# Changing a nanobody against a MarR family regulator

The target is a MarR family transcriptional regulator from Herbiconiux ginsengi.

Target sequence: MYARHFPEVDPEPYLLGVAVQRMAATMRLQMDARVYQPAGVSIAHVRILIALATVGSTTPSELARFTQVSPSSVSSVLRTLRRNGHVAVDSPDDSADGRVKLVRILPAGERAMTELMSEMTVIESEWASVLSAVERRKLIAILRTMASGTEGVAGAV

Starting nanobody, numbered sequentially like the target: EVQLVESGGGLVQAGDSLRLSCTASGRTVDSLIVAWFRQAPGKEREFVSVIISLLDFTDYADSVRGRFSISADSAKNTVYLQMNSLKPEDTAVYYCAVVSAISGGNYKDPGSYDHWGQGTQVTVSS

Predicted structure:
């Protein structure tokens, strides 16, 4: 198909893009169906919980940076997490500026995250099962190289 | 409990590349917040780069963004700092630092980190 319409163009960059996008879509669909939807959570919800458990207390703006989740989604997820007793939002004792809010995970939130990660690990092990340990490490390194290279090109000067 | 060993420093010329290594023992780097800081003579220790492997997150100081690249090798329990297009202004002692979590924290603040390596000297001549 591709070679018939574009005979002079190397198809490998196109095939690489399709392969990466198809695998990402498959992973998302399986995780949604088997973990997120049964637990009643979004991917943003899971990413924020994992980020909080990993970095400790932080601001909503840093959460958006850590997770690449939009600020509006961060706000929405934090409201749900607060309501459920999974996180606390504290203001530093600073009478000059009360805008800084620190978010921290609570014991109930850590337990909820651990349960979600346990379910996710089963699925992730299935995905990885067709690759050797060497292949897994190589693939991770390749994907990180691609991600870093595109950021460097965009920010070069 | 955690021990860090930096290596890979040396004397190079402007425009050259160098790769620093930080090898950890006692804890896996995949479960830690790992950062590079540097300190030039007479100056304060400044943030260079951070990697948080569990989040697939990296960040860089503006002065090195686009030239430096941080990565981890889980099998060797090592974090690398690839430094390209080196400038005389990059001359400093480079330190690897780790912490398991940041409380109230900024990952760019040296005070957020509780274990440090001994440092490796990088000298960039013009």
């Amino acid at each position: 198909m591709y070679a018939r319409h574009f005979p002079e163009v190397d198809p490998e960059p196109y095939l690489l893009g399709v392969a990466v996008q198809r695998m990402a879509a498959t992973m998302r669909l399986q995780m949604d169906a088997r973990v997120y939807q049964p637990a009643g959570v979004s991917i943003a919800h899971v990413r924020i919980l994992i980020a909080l458990a990993t970095v400790g207390s932080t601001t909503p703006s840093e959460l958006a940076r850590f997770t690449q989740v939009s600020p509006s989604s961060v706000s929405s997820v934090l409201r749900t997490l607060r309501r459920n007793g999974h996180v606390a939002v504290d203001s530093p004792d600073d009478s000059a500026d009360g805008r800084v809010k620190l978010v921290r995970i609570l014991p109930a939130g850590e337990r909820a995250m651990t349960e979600l990660m346990s379910e996710m690990t089963v699925i992730e092990s299935e995905w990885a099962s067709v690759l050797s340990a060497v292949e897994r490490r190589k693939l991770i390194a390749i994907l990180r190289t691609m991600a870093s290279g595109t950021e460097g090109v965009a920010g070069a000067v | 409990e955690v021990q860090l060993v930096e290596s890979g420093g040396g004397l190079v010329q402007a425009g050259d590349s160098l790769r620093l290594s930080c090898t950890a023992s006692g804890r896996t780097v995949d479960s830690l917040i790992v950062a590079w800081f540097r300190q030039a003579p007479g100056k304060e220790r400044e943030f260079v780069s951070v990697i948080i492997s569990l989040l697939d997150f990296t960040d860089y100081a503006d002065s090195v963004r686009g030239r430096f690249s941080i990565s981890a090798d889980s099998a060797k329990n090592t974090v690398y700092l690839q430094m390209n297009s080196l400038k005389p202004e990059d001359t400093a002692v480079y330190y690897c630092a780790v912490v398991s979590a940041i409380s109230g924290g900024n990952y760019k603040d040296p005070g957020s980190y509780d274990h440090w390596g001994q440092g490796t000297q990088v000298t960039v001549s013009s």

Nothing here was measured: all structures and effects on binding are a model's predictions.

1. What happens when the nanobody takes L55G and F57L in CDR2, with S100T in CDR3? Computed binding goes down sharply, and the variant cannot be placed reliably. Leu55 lay against the target's Ile50, Ala51, Thr54 and Phe66, and Phe57 against its Arg65 and Phe66, while Ser100 only grazed its Thr54. Glycine probably leaves a hydrophobic patch uncovered. The starting nanobody remains the working design.

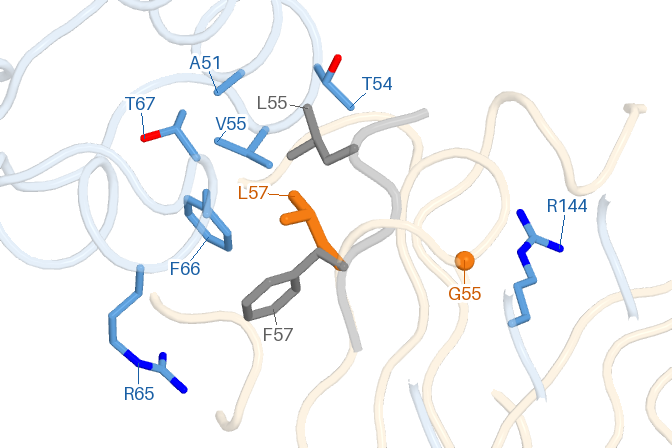
L55G and F57L, overlaid on the earlier pose near target Ala51, Thr54, Arg65 and Phe66, with old side chains gray, new ones orange and target residues blue. Only one of the repeated predictions is pictured each time, with dashes for its possible hydrogen bonds; only those that persist from model to model count as bonds in the text.

2. How does D56R in CDR2 fare alongside S103Y and Y107V in CDR3? The trio is predicted to weaken binding greatly, leaving no trustworthy pose. Asp56 formed a salt bridge with target Arg144, which arginine might repel. Tyr107 hydrogen-bonded to target Arg65 and leaned on Phe66, and valine has neither hydroxyl nor ring. Ser103 merely brushed target Ser57.

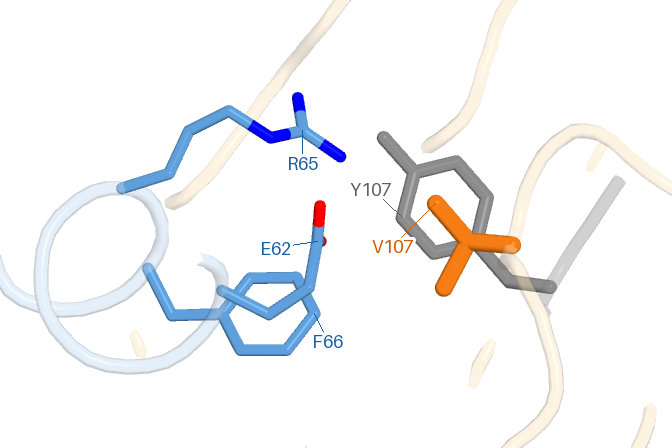
Y107V beside target Glu62, Arg65 and Phe66.

3. What about I52L in CDR2 with A101S and G105T in CDR3? They are predicted to destabilize the complex severely, and its arrangement becomes uncertain. Ile52 rested on target Phe66, whereas Ala101 and Gly105 only skimmed the target's Thr54 to Ser57 stretch. Leucine's different branching may fit less well, but the contacts do not explain so large a loss.

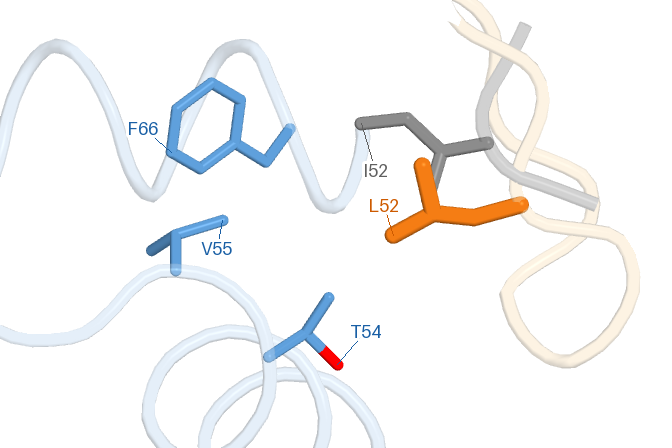
I52L beside target Thr54, Val55 and Phe66.

4. And if I52H in CDR2 is paired with G104R in CDR3? Computed binding falls steeply, with no dependable placement. Histidine puts a polar ring where Ile52 met target Phe66. Gly104 made a backbone hydrogen bond to target Ser57, a close approach that a long arginine could obstruct.

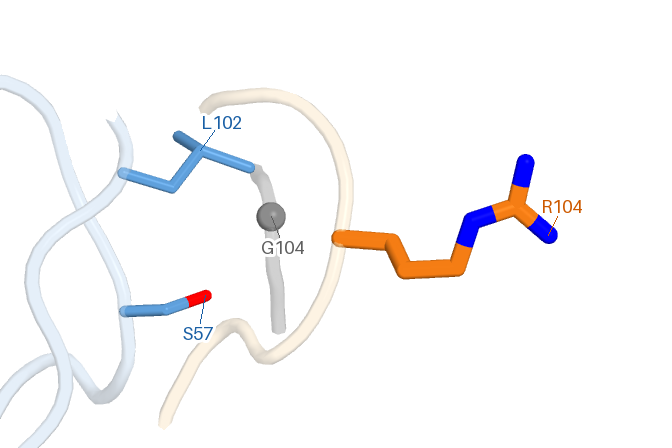
G104R, overlaid on the earlier pose near target Ser57 and Leu102.

5. What comes of L55I and F57W in CDR2 plus Y107G in CDR3? This variant is predicted to weaken binding drastically, and its position is unresolved. The CDR2 changes stay hydrophobic but reshape the side chains covering the target's Ala51, Thr54 and Phe66. Glycine also removes the Tyr107 side chain that met target Arg65 and Phe66. Any of these could contribute.

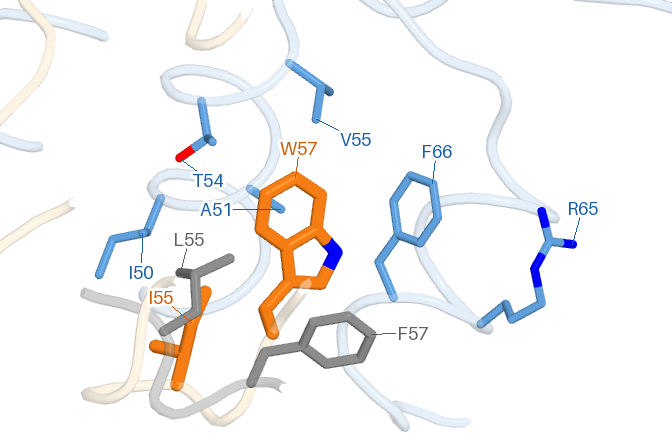
F57W and L55I among target Ile50, Ala51, Thr54, Arg65 and Phe66.

6. What do A101K and I102L do in CDR3? Computed binding goes up. Ala101 hardly reached the target, but Lys101 hydrogen-bonds to the backbone of target Ala53 and lies along Val55. Lysine plausibly suits this helix end because its carbon chain can cover the valine while its amine reaches a carbonyl. Leu102 keeps Ile102's backbone hydrogen bond with target Val55 and adds packing there. The pair shares the credit, and this becomes the working design.

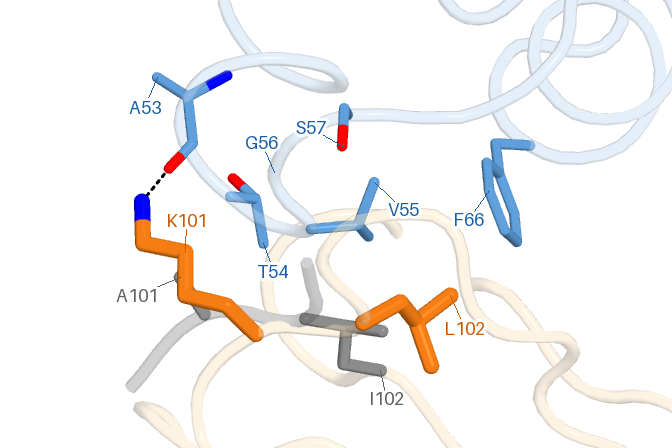
A101K and I102L beside target Ala53, Thr54, Val55 and Gly56.

7. How does CDR3 respond to K101M, S103E and Y107R? The changes are predicted to destabilize the complex heavily, and no clear pose emerges. Methionine lacks the amine for Lys101's bond to target Ala53. Arginine puts a positive charge where Tyr107 met the target's positive Arg65, and glutamate adds a negative one where Ser103 grazed target Val55 and Ser57.

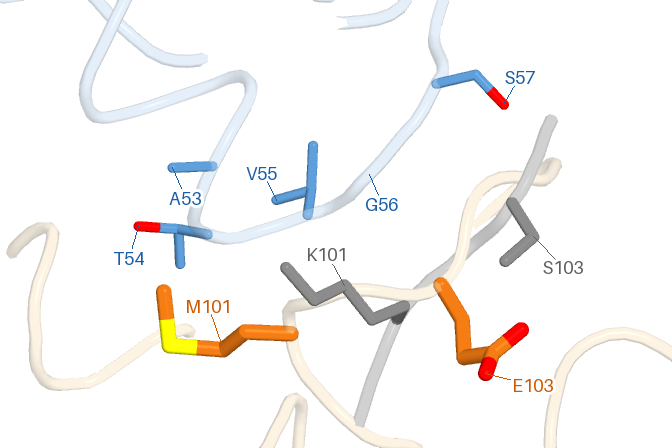
K101M and S103E, overlaid on the earlier pose near target Ala53, Val55 and Ser57.

8. What if the same loop takes L102F, S103H and Y107N? Computed binding drops a long way, and the docking is unreliable. Rings at 102 and 103 might crowd the place where Leu102 bonded to target Val55. Asparagine can form hydrogen bonds, but is probably too short to replace Tyr107 against target Arg65 and Phe66.

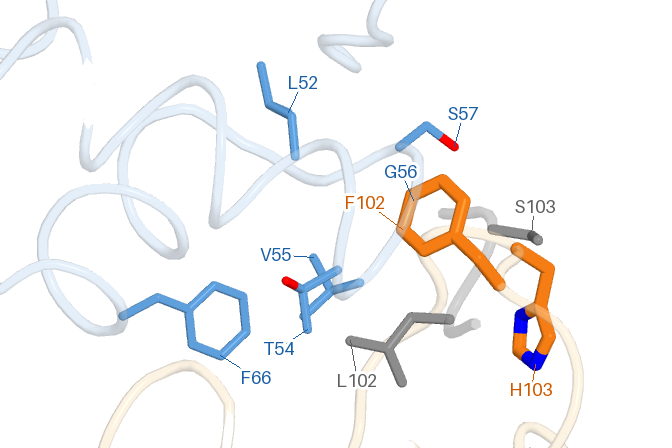
L102F and S103H, overlaid on the earlier pose near target Val55, Gly56 and Ser57.

9. What follows from I33M in CDR1, L55T in CDR2 and G104T in CDR3? They are predicted to weaken binding substantially, without a credible pose. Ile33 touched target Val55, and methionine is more flexible. Threonine is smaller and more polar than Leu55, so it likely covers target Ile50 and Ala51 poorly. At 104, it could strain glycine's backbone bond with target Ser57.

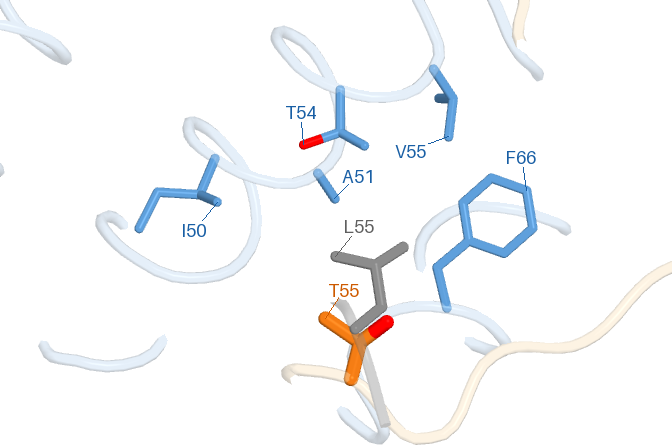
L55T among target Ile50, Ala51, Thr54 and Phe66.

10. What is the effect of L54Y and F57E in CDR2? Computed binding goes far down, and the variant's position is in doubt. Tyrosine adds bulk where Leu54 sat on target Thr54. Glutamate could in principle pair with target Arg65, but gives up the ring that Phe57 laid against that arginine and Phe66.

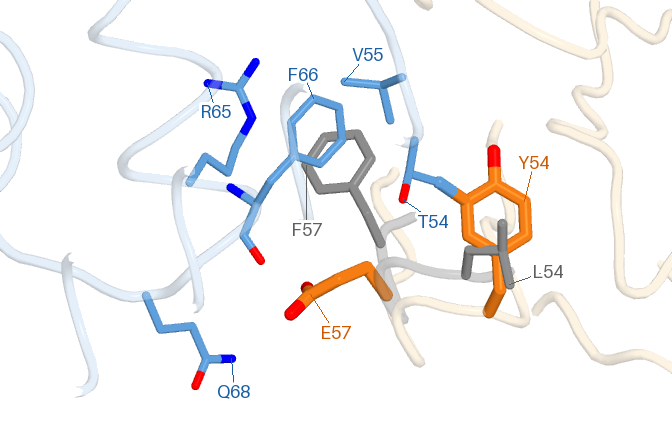
F57E and L54Y near target Thr54, Arg65 and Phe66.

11. How about L55K with F57A in that loop? The pair is predicted to destabilize the complex greatly, leaving no convincing arrangement. Lysine brings a charge to Leu55's largely nonpolar site by target Ile50 and Ala51. Alanine probably leaves a gap where Phe57 covered target Arg65 and Phe66.

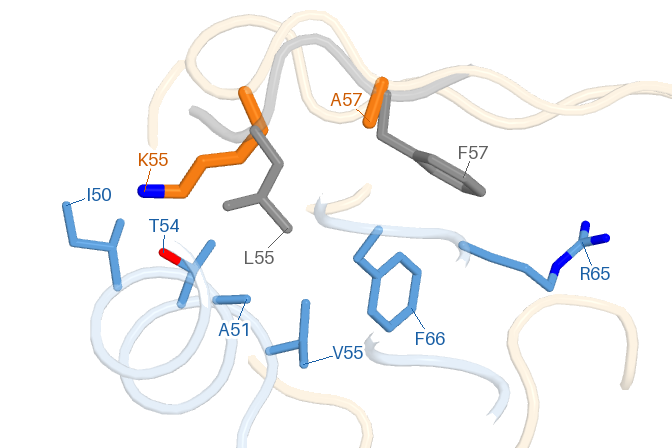
L55K and F57A, overlaid on the earlier pose near target Ile50, Ala51, Arg65 and Phe66.

12. What happens with V29S and S31D in CDR1 and S103N in CDR3? Together they are predicted to strengthen binding. Ser103 made only glancing contact, whereas Asn103 bonds backbone to backbone with target Val55 and also hydrogen-bonds to the backbone of target Ser57. A small amide seems well matched to this exposed loop, although nanobody Leu102 loses its packing on Val55. Positions 29 and 31 make no lasting contact before or after, but indirect effects remain possible. All three changes enter the working design.

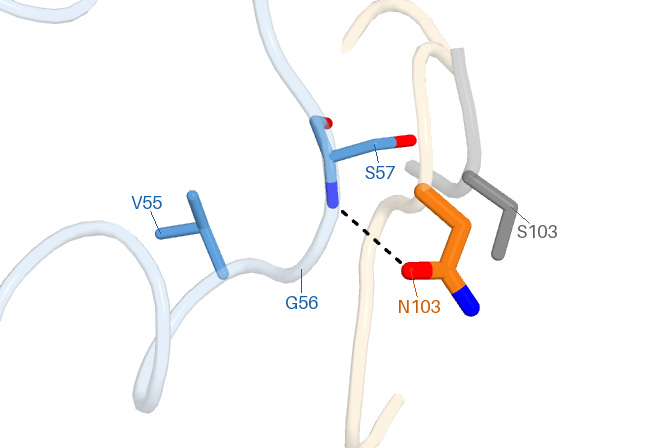
S103N beside target Val55, Gly56 and Ser57.

13. Where do N103Y and Y107P in CDR3 lead? Computed binding goes down. Tyr103 keeps the backbone bond with target Val55 and settles against Gly56, but loses asparagine's bond to Ser57. Pro107 retains none of tyrosine's hold on target Arg65 and Phe66. Elsewhere, nanobody Gly104 gains a backbone bond to target Ser57 while Ile33 loses its packing on Val55. The losses apparently outweigh the gains.

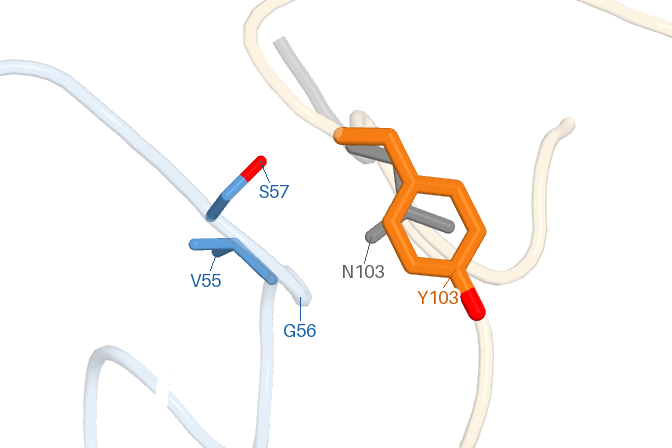
N103Y beside target Val55, Gly56 and Ser57.

14. What results from L54F and F57Y in CDR2 with L102W in CDR3? They are predicted to weaken binding sharply, and the pose cannot be trusted. Each enlarges a residue at the interface: Leu54 by target Thr54, Phe57 by target Arg65 and Phe66, and Leu102 by target Val55. Crowding is a plausible cause.

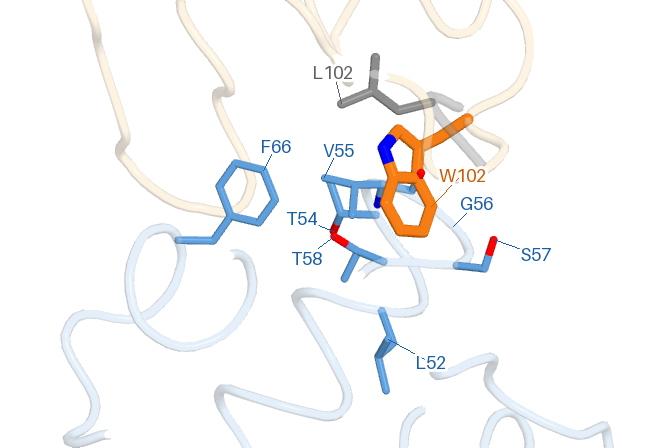
L102W, overlaid on the earlier pose near target Leu52, Val55, Gly56 and Ser57.

15. What do D56S and F57L do in CDR2? They are predicted to destabilize the complex. Asp56 no longer holds a steady contact in the working design, and serine makes none either. Leu57 still meets target Phe66 but loses phenylalanine's contact with Arg65, suggesting that the flat ring spans the two better. Nanobody Tyr107 gains packing on Arg65, while Ile52 loses its packing on Phe66. The working design stays unchanged.

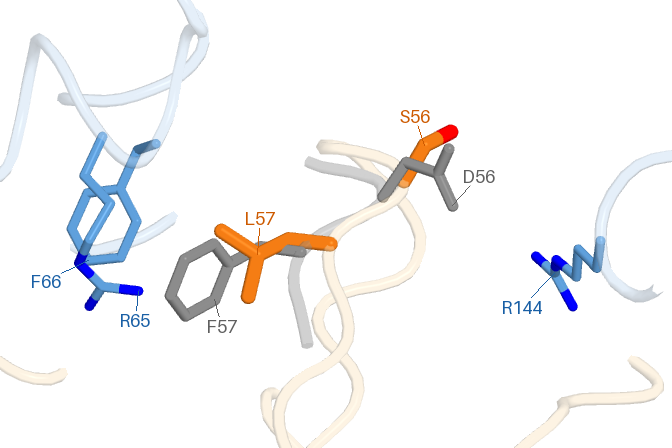
F57L and D56S near target Arg65, Phe66 and Arg144.

The best design overall is variant 12, carrying V29S, S31D, A101K, I102L and S103N. Its computed binding is far above the starting nanobody's, though the modelled interface is only moderately certain.

Final sequence: EVQLVESGGGLVQAGDSLRLSCTASGRTSDDLIVAWFRQAPGKEREFVSVIISLLDFTDYADSVRGRFSISADSAKNTVYLQMNSLKPEDTAVYYCAVVSKLNGGNYKDPGSYDHWGQGTQVTVSS

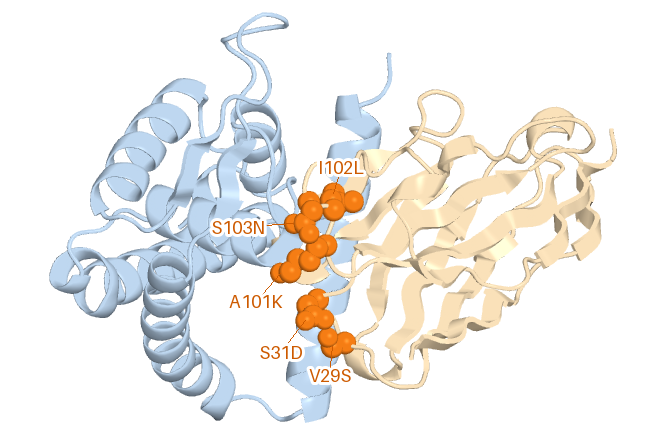
The final complex, with the target pale blue, the nanobody pale orange and side chains that differ from the start as orange spheres.

What does this target want from a binder? The predictions favor close hydrophobic cover of its Ile50, Ala51, Thr54, Val55 and Phe66, supplied by the nanobody's aliphatic Ile33, Ile52, Leu54 and Leu55. Around target Arg65 and Phe66, they favor the rings of Phe57 and Tyr107, with Tyr107 hydrogen-bonding to the arginine and acidic Asp59 forming a salt bridge with it. Along the target's Ala53 to Ser57, they favor hydrogen bonds to the backbone, made by a long lysine at nanobody position 101, the main chain of Leu102, an asparagine at 103 and a glycine at 104.

The predictions disfavor replacing Leu55, Phe57 or Tyr107, putting charge on the hydrophobic patch, and adding bulk at nanobody positions 54 and 102 to 104. Because every variant combines changes, these preferences are inferred from the combinations.